# Side-chain swaps in a minibinder against a mycobacterial nucleotidyl transferase domain

The surface covered by the binder was made up of a target helix with exposed aromatic and aliphatic side chains, the loop leading into it, and neighbouring strand and helix residues, several of them charged. It belonged to a polymerase nucleotidyl transferase domain-containing protein from Mycobacteriales, and the binder was a helical miniprotein of 94 residues. Every structure and every effect on binding described here was computed, and none was measured.

Target sequence: MRPGELLERYRDEVARLLARYPITRAWVFGSVARGNDRPDSDLDILIELTPNASFADYVGLDDDLAALLGCPVDVITTRELGSNDMLRRRVNRYRRRLEVAA

Starting binder: SEKAEEDARAIFLFLKPILESGDPEKAAKLMNAIINFFNEEELEEVLKSYEGDPKEFYETLEEFEKVFGKYFNEKKKEVLEWMKEIMKEEAKNQ

Predicted starting complex, target first:
């Protein structure tokens, strides 16, 4: 199953999992956001953390998401975009908002 | 602080599974996260707050460098060496 299909199937579970973290906004980017993902694609996730979030608060989210979805997940933060021009261009070209449960 | 100690434990706890995986992309990702989240002073404070065994932490960082160091750019190598230096000094203070 493609990561985009897994994300749709587990939409509510993903929203609840993200809500357990100090996340204000989340997006998918890369092949899933473009709609051309393959069964062996990674799921690329961008998150915006609350200002008071610590390193411990978000590290491991990619493993939690991968366990939930059954596919490899790569999580980056908006802080990482500020320090990496190439990554910022790749992410900003195509990204799509994810629901975070209130 | 309590948050600093939690961050130190988180760093240490991720080193071992990445070593077991042998995956240089996961290793680079952890180093990028550390570099982008902490300045030098914050990282030093975090590592000094570690309540576990600093010698074990140091030895784990040495193995991490041995396995993955050849895949790292200069910035990651410098930060890893700084982390090793801090934990080596902390091990002396026990």
């Amino acid at each position: 199953m493609r990561p985009g299909e897994l994300l749709e199937r587990y939409r509510d579970e993903v929203a609840r999992l993200l809500a357990r973290y100090p996340i204000t906004r989340a997006w998918v980017f890369g092949s899933v956001a473009r709609g051309n993902d393959r069964p062996d694609s990674d799921l690329d996730i961008l998150i915006e953390l609350t200002p008071n979030a610590s390193f411990a608060d978000y590290v491991g989210l990619d493993d939690d998401l991968a366990a939930l979805l059954g596919c490899p997940v790569d999580v980056i933060t908006t802080r990482e975009l500020g320090s990496n021009d190439m990554l910022r261009r790749r992410v900003n070209r195509y990204r799509r908002r994810l629901e975070v449960a209130a | 602080s309590e948050k600093a100690e939690e961050d130190a434990r988180a760093i240490f706890l991720f080193l071992k599974p990445i070593l077991e995986s042998g995956d240089p992309e996961k290793a680079a990702k952890l180093m990028n996260a550390i570099i982008n989240f902490f300045n030098e002073e914050e990282l030093e404070e975090v590592l000094k707050s570690y309540e576990g065994d600093p010698k074990e932490f140091y030895e784990t960082l040495e193995e991490f460098e041995k396995v993955f160091g050849k895949y790292f750019n200069e910035k990651k190598k410098e930060v890893l060496e700084w982390m090793k230096e801090i934990m080596k000094e902390e091990a002396k203070n026990q």

At the start, binder residues Asp7, Ala10, Ile11, Ala33, Ile34, Phe37 and Phe38 surrounded the target's Phe55, and binder Phe14 lay against target Val59. Around the edge, binder Lys3, Lys29 and Asn36 met target Asn52, Asp74 and Glu80, respectively. A script chose the swaps, and each trial was built on and compared with the best design up to that point, called the parent.

## Trial 1: F14Y + A33Y + K48R

Within the binder, F14Y + A33Y + K48R was predicted to favor binding to the target, and the variant became the parent. Ala33, in the second helix, had touched only the target's Phe55. Tyr33 also reached Tyr58, Val59 and Asp62, and hydrogen-bonded to that aspartate. In the first helix, Tyr14 kept the contact with target Val59 and added Phe55, while position 48 stayed clear of the target. Fuller coverage of the target's hydrophobic helix face was a likely reason for the gain, though no single swap could be credited.

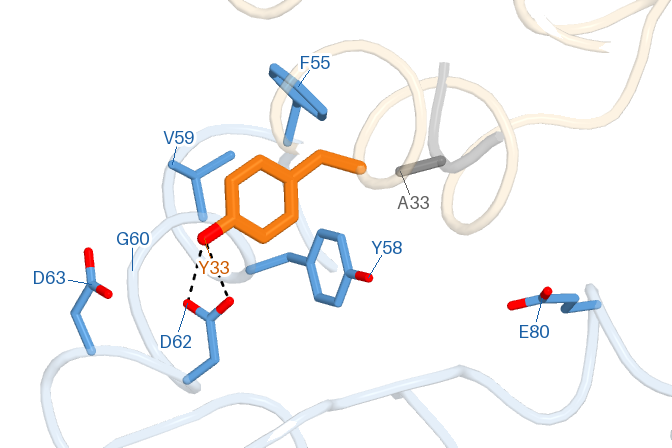
A33Y beside target Phe55, Tyr58, Val59 and Asp62, with the old side chain in gray, the new one in orange and the target's residues in blue. Each close-up shows one of several predicted models, with close polar atoms joined by dashes; some don't hold up in repeat predictions, and the text doesn't count them.

## Trial 2: F37E + F38L

When F37E + F38L was put into the binder, predicted affinity fell sharply. Phe37, at the end of the second helix, had nestled against target Leu49, Ser54, Phe55 and Tyr58, with its backbone hydrogen-bonded to Arg79. Phe38, in the following loop, had also touched Phe55. The variant could not be placed reliably on the target. Putting a carboxylate in a largely nonpolar site while removing both rings was probably costly.

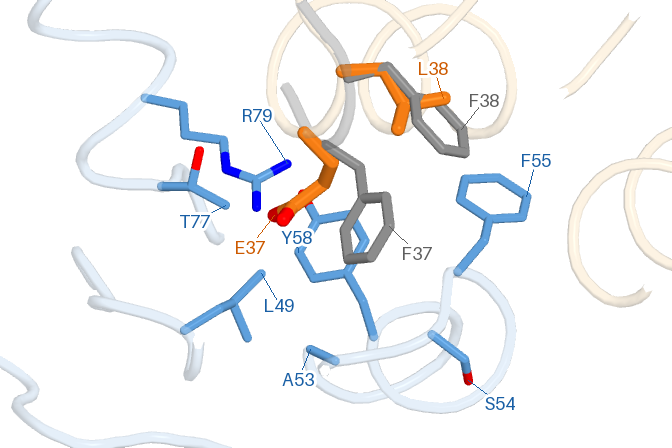
F37E + F38L overlaid on the parent's pose, near target Leu49, Phe55, Tyr58 and Arg79.

## Trial 3: K3I + N36D

With K3I + N36D, binding was expected to drop far below the parent's. Binder Lys3 had rested on target Asn52 and hydrogen-bonded to the backbone of Ala53. Binder Asn36 had hydrogen-bonded to Glu80 and, through its backbone, to Thr77. No trustworthy complex emerged, but the chemistry suggested two problems: isoleucine has no side-chain donor, and aspartate would have put a negative charge beside Glu80.

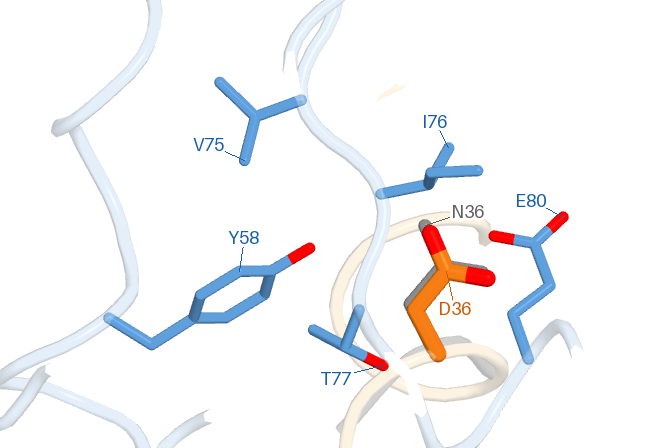
N36D overlaid on the parent's pose, near target Tyr58, Thr77 and Glu80.

## Trial 4: I11M + F37L

I11M + F37L, in the binding region, was predicted to disfavor binding strongly. Binder Ile11 and Phe37 had both pressed on the target's Phe55, and after the swaps the binder's position was uncertain. Both replacements were hydrophobic, so nonpolar character alone seemed insufficient. Leucine may have filled the space by target Leu49 and Tyr58 less well than a flat ring, although the flexible methionine could also have contributed.

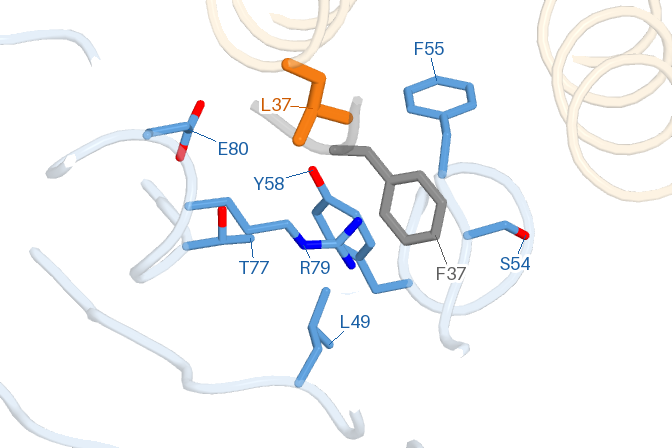
F37L with target Leu49, Ser54, Phe55, Tyr58 and Arg79.

## Trial 5: K29L + F37P

Putting K29L + F37P into the binder lowered its predicted affinity greatly. In the parent, Lys29 on the second helix formed salt bridges with target Asp62 and Asp63, which leucine could not do. Proline removed the ring at binder position 37 and may have distorted the backbone that bonded to target Arg79. These explanations were inferences, as the model settled on no dependable arrangement.

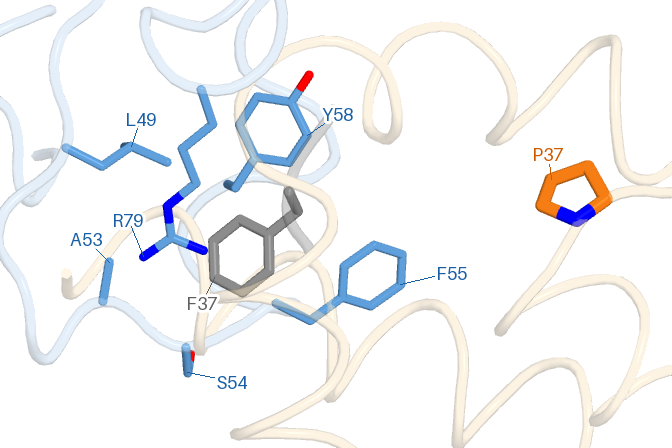
F37P overlaid on the parent's pose, near target Leu49, Phe55, Tyr58 and Arg79.

## Trial 6: E6P + F37L

For the E6P + F37L variant, binding was expected to decrease steeply relative to the parent, and its placement on the target was unresolved. Binder Glu6 had only grazed target Ser54, but a proline there could have disturbed the first helix. F37L had now accompanied a large loss with two different partners, which pointed toward a need for the ring without isolating it.

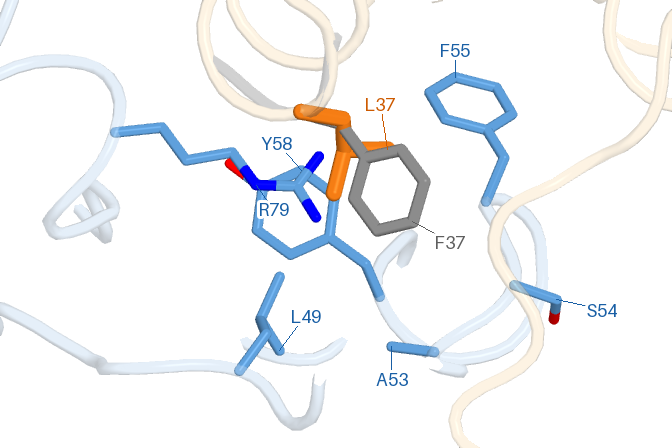
F37L overlaid on the parent's pose, near target Leu49, Ser54, Phe55 and Tyr58.

## Trial 7: E42M + V46A

E42M + V46A was predicted to favor binding, and both swaps were carried into the new parent. Glu42, in the binder's third helix, had formed a salt bridge with target Arg79, and Met42 lay against that arginine instead. An arginine offers a hydrocarbon stem and a flat face as well as a charge, which may have suited a flexible nonpolar neighbour. Position 46 had no lasting target contact before or after, though an indirect effect remained possible.

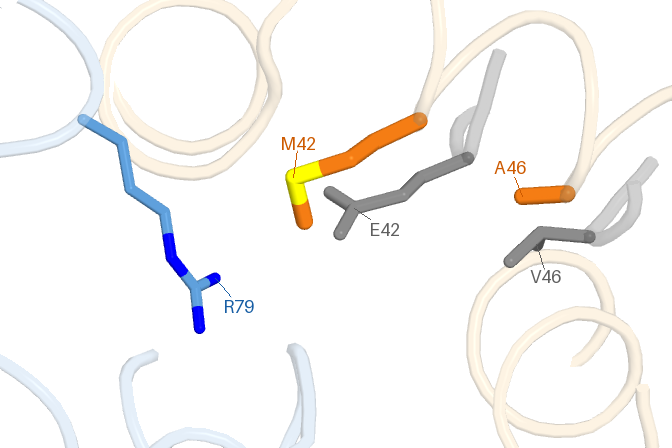
E42M + V46A with target Arg79.

## Trial 8: K3E + Y14F

When K3E + Y14F went into the binder, predicted affinity fell. Lys3 had leaned on target Asn52, whereas the shorter, acidic Glu3 held no consistent contact. Binder Phe14 touched the same target residues as Tyr14, namely Phe55 and Val59. The visible loss was therefore at position 3, although a role for the missing hydroxyl could not be excluded.

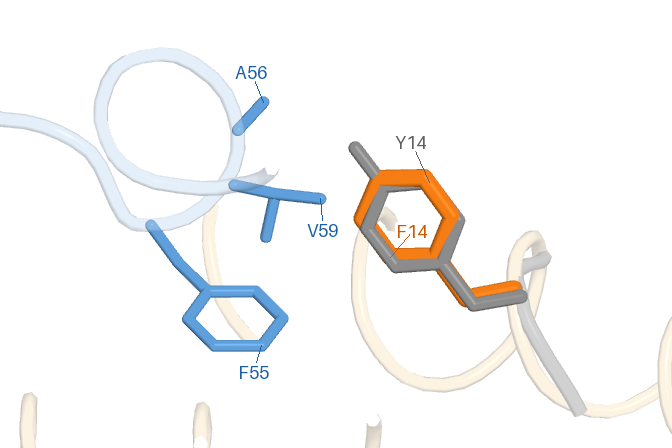
Y14F with target Phe55, Ala56 and Val59.

## Trial 9: Y14L + M42E

Once Y14L + M42E was introduced, binding was expected to decrease relative to the parent. Binder Leu14 still met target Val59 but no longer reached Phe55. The returning Glu42 gave up methionine's contact with target Arg79 and did not recover its earlier salt bridge. Either loss of packing could have accounted for the decline.

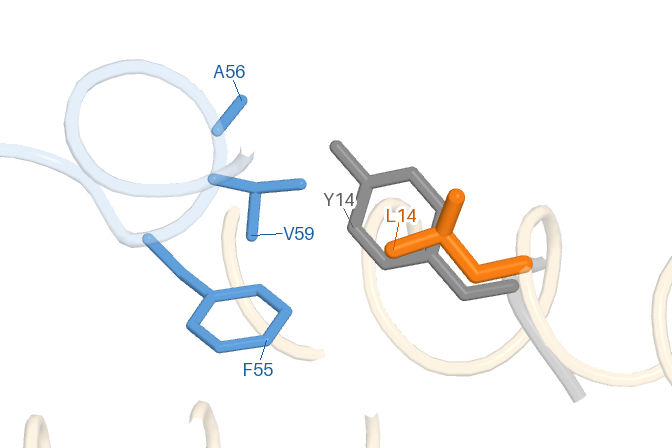
Y14L with target Phe55, Ala56 and Val59.

## Trial 10: D7N + A10P + Y33F

At the binding surface, D7N + A10P + Y33F was predicted to disfavor binding heavily, and no credible docking was found. Binder Asp7 had hydrogen-bonded to the backbone of target Phe55, and Ala10 had brushed Phe55 and Ala56. Asparagine removed a charge suited to the start of that target helix, proline risked kinking the binder's first helix, and Phe33 lacked the hydroxyl for bonding to target Asp62. With all three together, the trial said little about that hydroxyl.

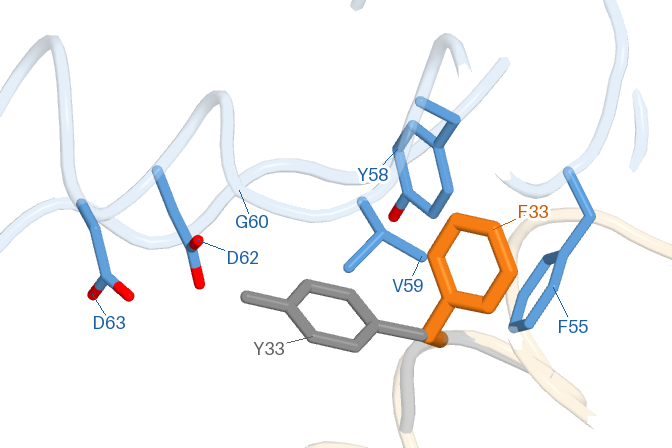
Y33F overlaid on the parent's pose, near target Phe55, Tyr58, Val59 and Asp62.

## Trial 11: K29L + Y33H

With K29L + Y33H in the binder, predicted affinity dropped a long way. Leu29 lost the salt bridges to target Asp62 and Asp63 and only skimmed Asp62, Asp74 and Val75. His33 kept the hydrogen bond to Asp62 and the contact with Phe55, but let go of Tyr58 and Val59.

The binder also shifted. Its Asp7 gained hydrogen bonds to target Ser54 and the Ala56 backbone, and its Ala10 settled on Ala56, while Lys3 left Asn52 and both Tyr14 and Leu30 left Phe55. The new contacts apparently did not make up for the lost charge pairing and hydrophobic cover.

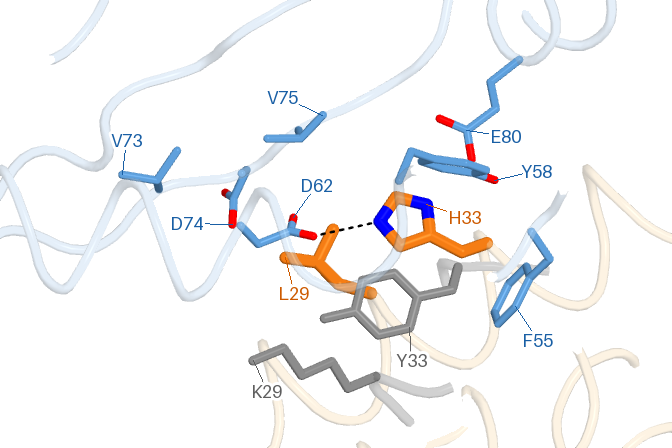
K29L + Y33H with target Phe55, Tyr58, Asp62, Asp74 and Val75.

## Trial 12: Y33L + V67Q

For Y33L + V67Q, binding was expected to increase, and this variant took over as the parent. Binder Leu33 covered target Phe55, Tyr58, Val59 and Asp62 as tyrosine had, without the hydrogen bond to Asp62. That bond was thus dispensable in this setting, and nonpolar fit seemed to matter more. Position 67, in the fourth helix, did not engage the target as either residue, so its share of the gain was unknown.

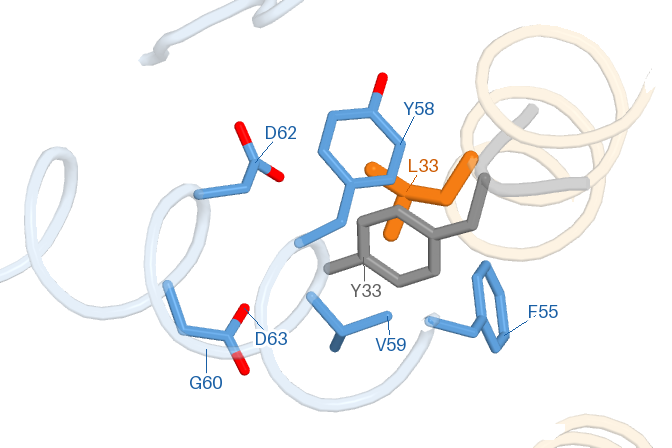
Y33L with target Phe55, Tyr58, Val59 and Asp62.

## Trial 13: E6R + L33H + F37Y

E6R + L33H + F37Y, within the binding region, was predicted to disfavor binding. Binder His33 kept leucine's neighbours and hydrogen-bonded to target Asp62. Tyr37 retained the contacts of Phe37 and added hydrogen bonds to the backbone of target Ala53 and Phe55, while Arg6 lightly touched Asn52 and Ser54. Elsewhere, binder Tyr14 gained target Ala56 and Lys3 lost Asn52. The added hydrogen bonds brought no net benefit, perhaps because burying polar groups costs them their contact with water.

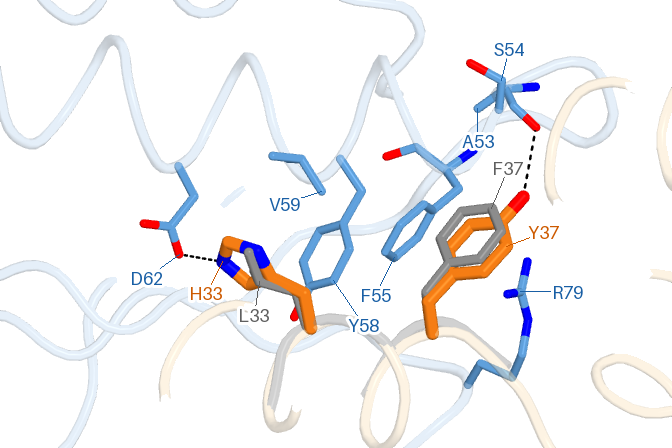
L33H + F37Y with target Ala53, Phe55, Tyr58, Val59 and Asp62.

## Trial 14: L33A + F38Y + N39D

When L33A + F38Y + N39D was put into the binder, computed affinity fell substantially. Ala33 still touched target Phe55 and Tyr58 but fell short of Val59 and Asp62. In the binder's loop, Tyr38 stayed on Phe55, and position 39 remained without a regular partner. Underfilling at position 33 was the most evident cause, though the loop swaps may have added to it.

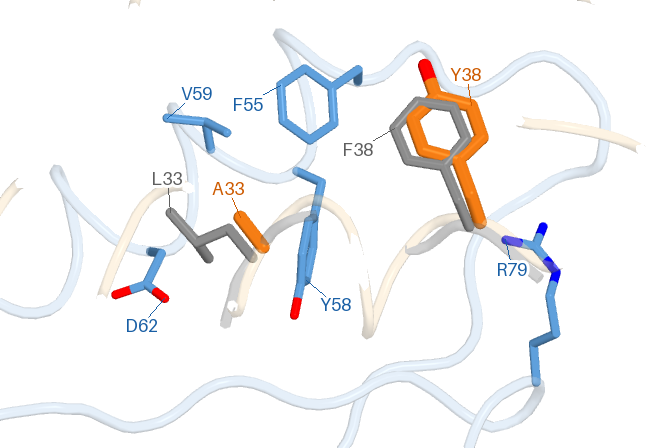
L33A + F38Y with target Phe55, Tyr58, Val59 and Asp62.

## Trial 15: K3V + F38D + M42G

With K3V + F38D + M42G, binding was expected to be much weaker than the parent's, and the model gave no firm placement. The swaps removed the side chains that had met target Asn52 and Ala53 (Lys3), Phe55 (Phe38) and Arg79 (Met42). A charge beside Phe55 and a helix-loosening glycine could each have deepened the loss.

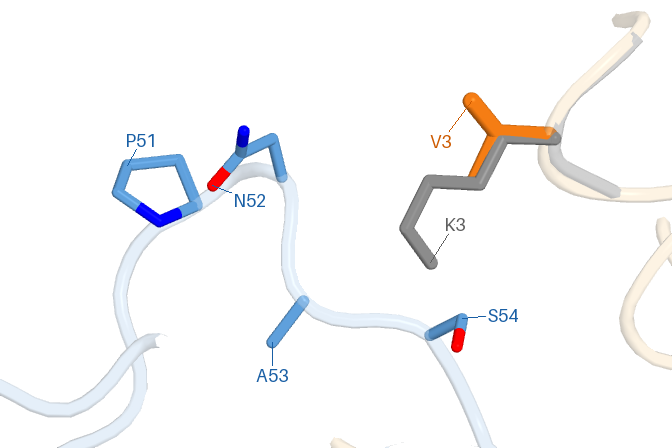
K3V overlaid on the parent's pose, near target Pro51, Asn52, Ala53 and Ser54.

## Trial 16: I34M + N36K + N39W

In and beside the binding region, I34M + N36K + N39W was predicted to disfavor binding severely. Binder Ile34 had packed against target Phe55, and Asn36 had fitted between Tyr58 and Glu80, hydrogen-bonding to the tyrosine. Asn39 had made no lasting contact. The variant's binding mode was undetermined. Lysine might have complemented Glu80 in charge but been too long for the space, and the other swaps could have disturbed local packing.

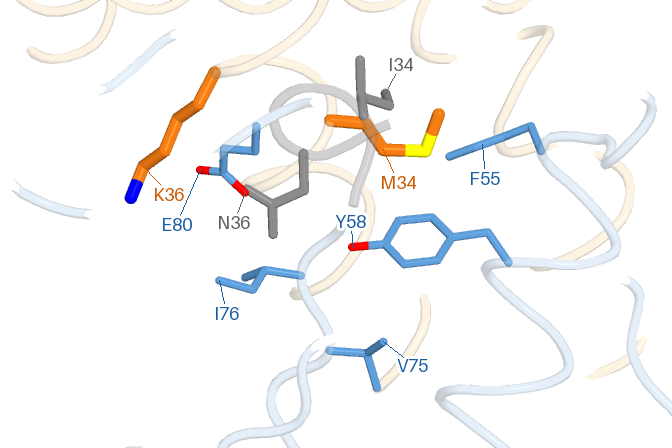
I34M + N36K overlaid on the parent's pose, near target Phe55, Tyr58 and Glu80.

## Trial 17: L33I + M42F

Putting L33I + M42F into the binder cut predicted affinity sharply and left no convincing pose. Leu33 had spanned the target helix from Phe55 to Asp62, and Met42 had lain along Arg79. Isoleucine branches closer to the backbone than leucine, and phenylalanine is bulkier and stiffer than methionine. Shape may therefore have mattered at one or both sites.

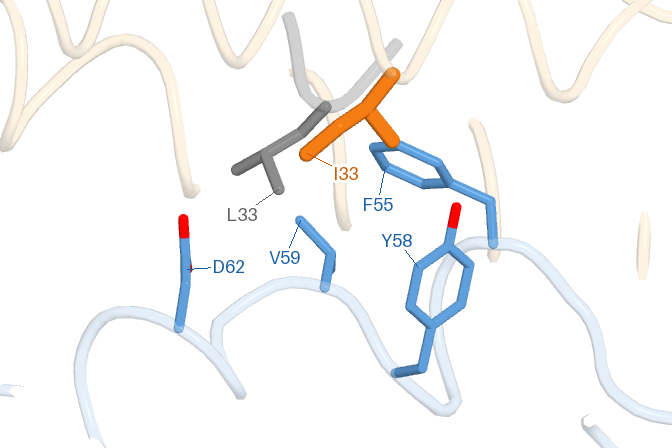
L33I with target Phe55, Tyr58, Val59 and Asp62.

## Trial 18: R48K + Y71F + N93K

Once R48K + Y71F + N93K was introduced, binding was expected to decrease greatly relative to the parent. These positions lay in the binder's third, fourth and fifth helices, and none held a contact with the target before or after. The interface contacts did not explain this result.

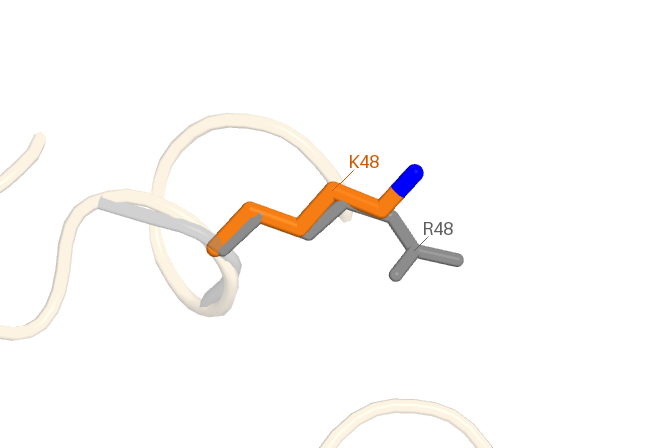
R48K with the parent overlaid on the variant's pose and no target residue close enough to be drawn.

## The resulting design

The best design overall came from trial 12 and differed from the start by F14Y + A33L + E42M + V46A + K48R + V67Q. It was predicted to bind far better than the starting binder, and its interface was modelled with confidence.

Final binder: SEKAEEDARAIFLYLKPILESGDPEKAAKLMNLIINFFNEEMLEEALRSYEGDPKEFYETLEEFEKQFGKYFNEKKKEVLEWMKEIMKEEAKNQ

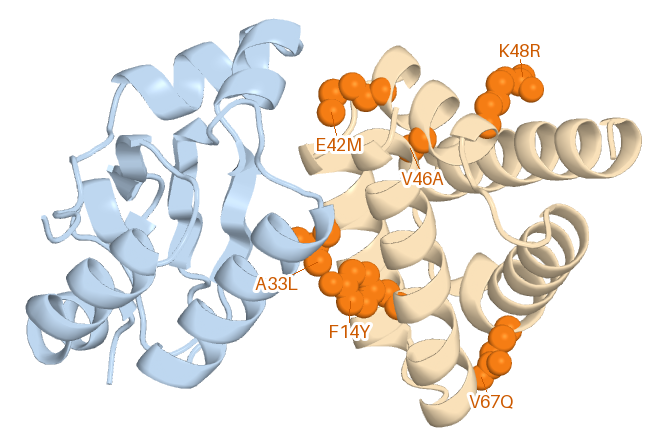
The whole final complex, with the target in pale blue, the binder in pale orange and the side chains that differ from the start as orange spheres.

## What this target wants from a binder

The predictions favored a close nonpolar enclosure of the target's Phe55, supplied by binder Ile11, Tyr14, Leu30, Leu33, Ile34, Phe37 and Phe38. The best designs had phenylalanine at position 37, against target Leu49 and Tyr58, and an aromatic ring at 14 reaching both Phe55 and Val59. Position 33 did best with a side chain that extended across Tyr58 and Val59, as leucine or tyrosine did. Methionine at 42 was the preferred partner for target Arg79.

Around that core, the predictions favored keeping binder Lys3 by the target's Asn52 loop, Asp7 at the backbone of Phe55, Lys29 among the acidic Asp62 and Asp74, and a small neutral Asn36 between Tyr58 and Glu80.

Variants fared poorly when they lost the ring at 37, placed acids at 37 or 38, put proline in the contacting helices, or replaced either interface lysine. The same was true of those that changed position 33 to alanine, histidine or isoleucine, and extra hydrogen bonds in the core were no guarantee of a gain. Because every trial combined swaps, these preferences were inferred from combinations, and even changes away from the interface could not be assumed harmless.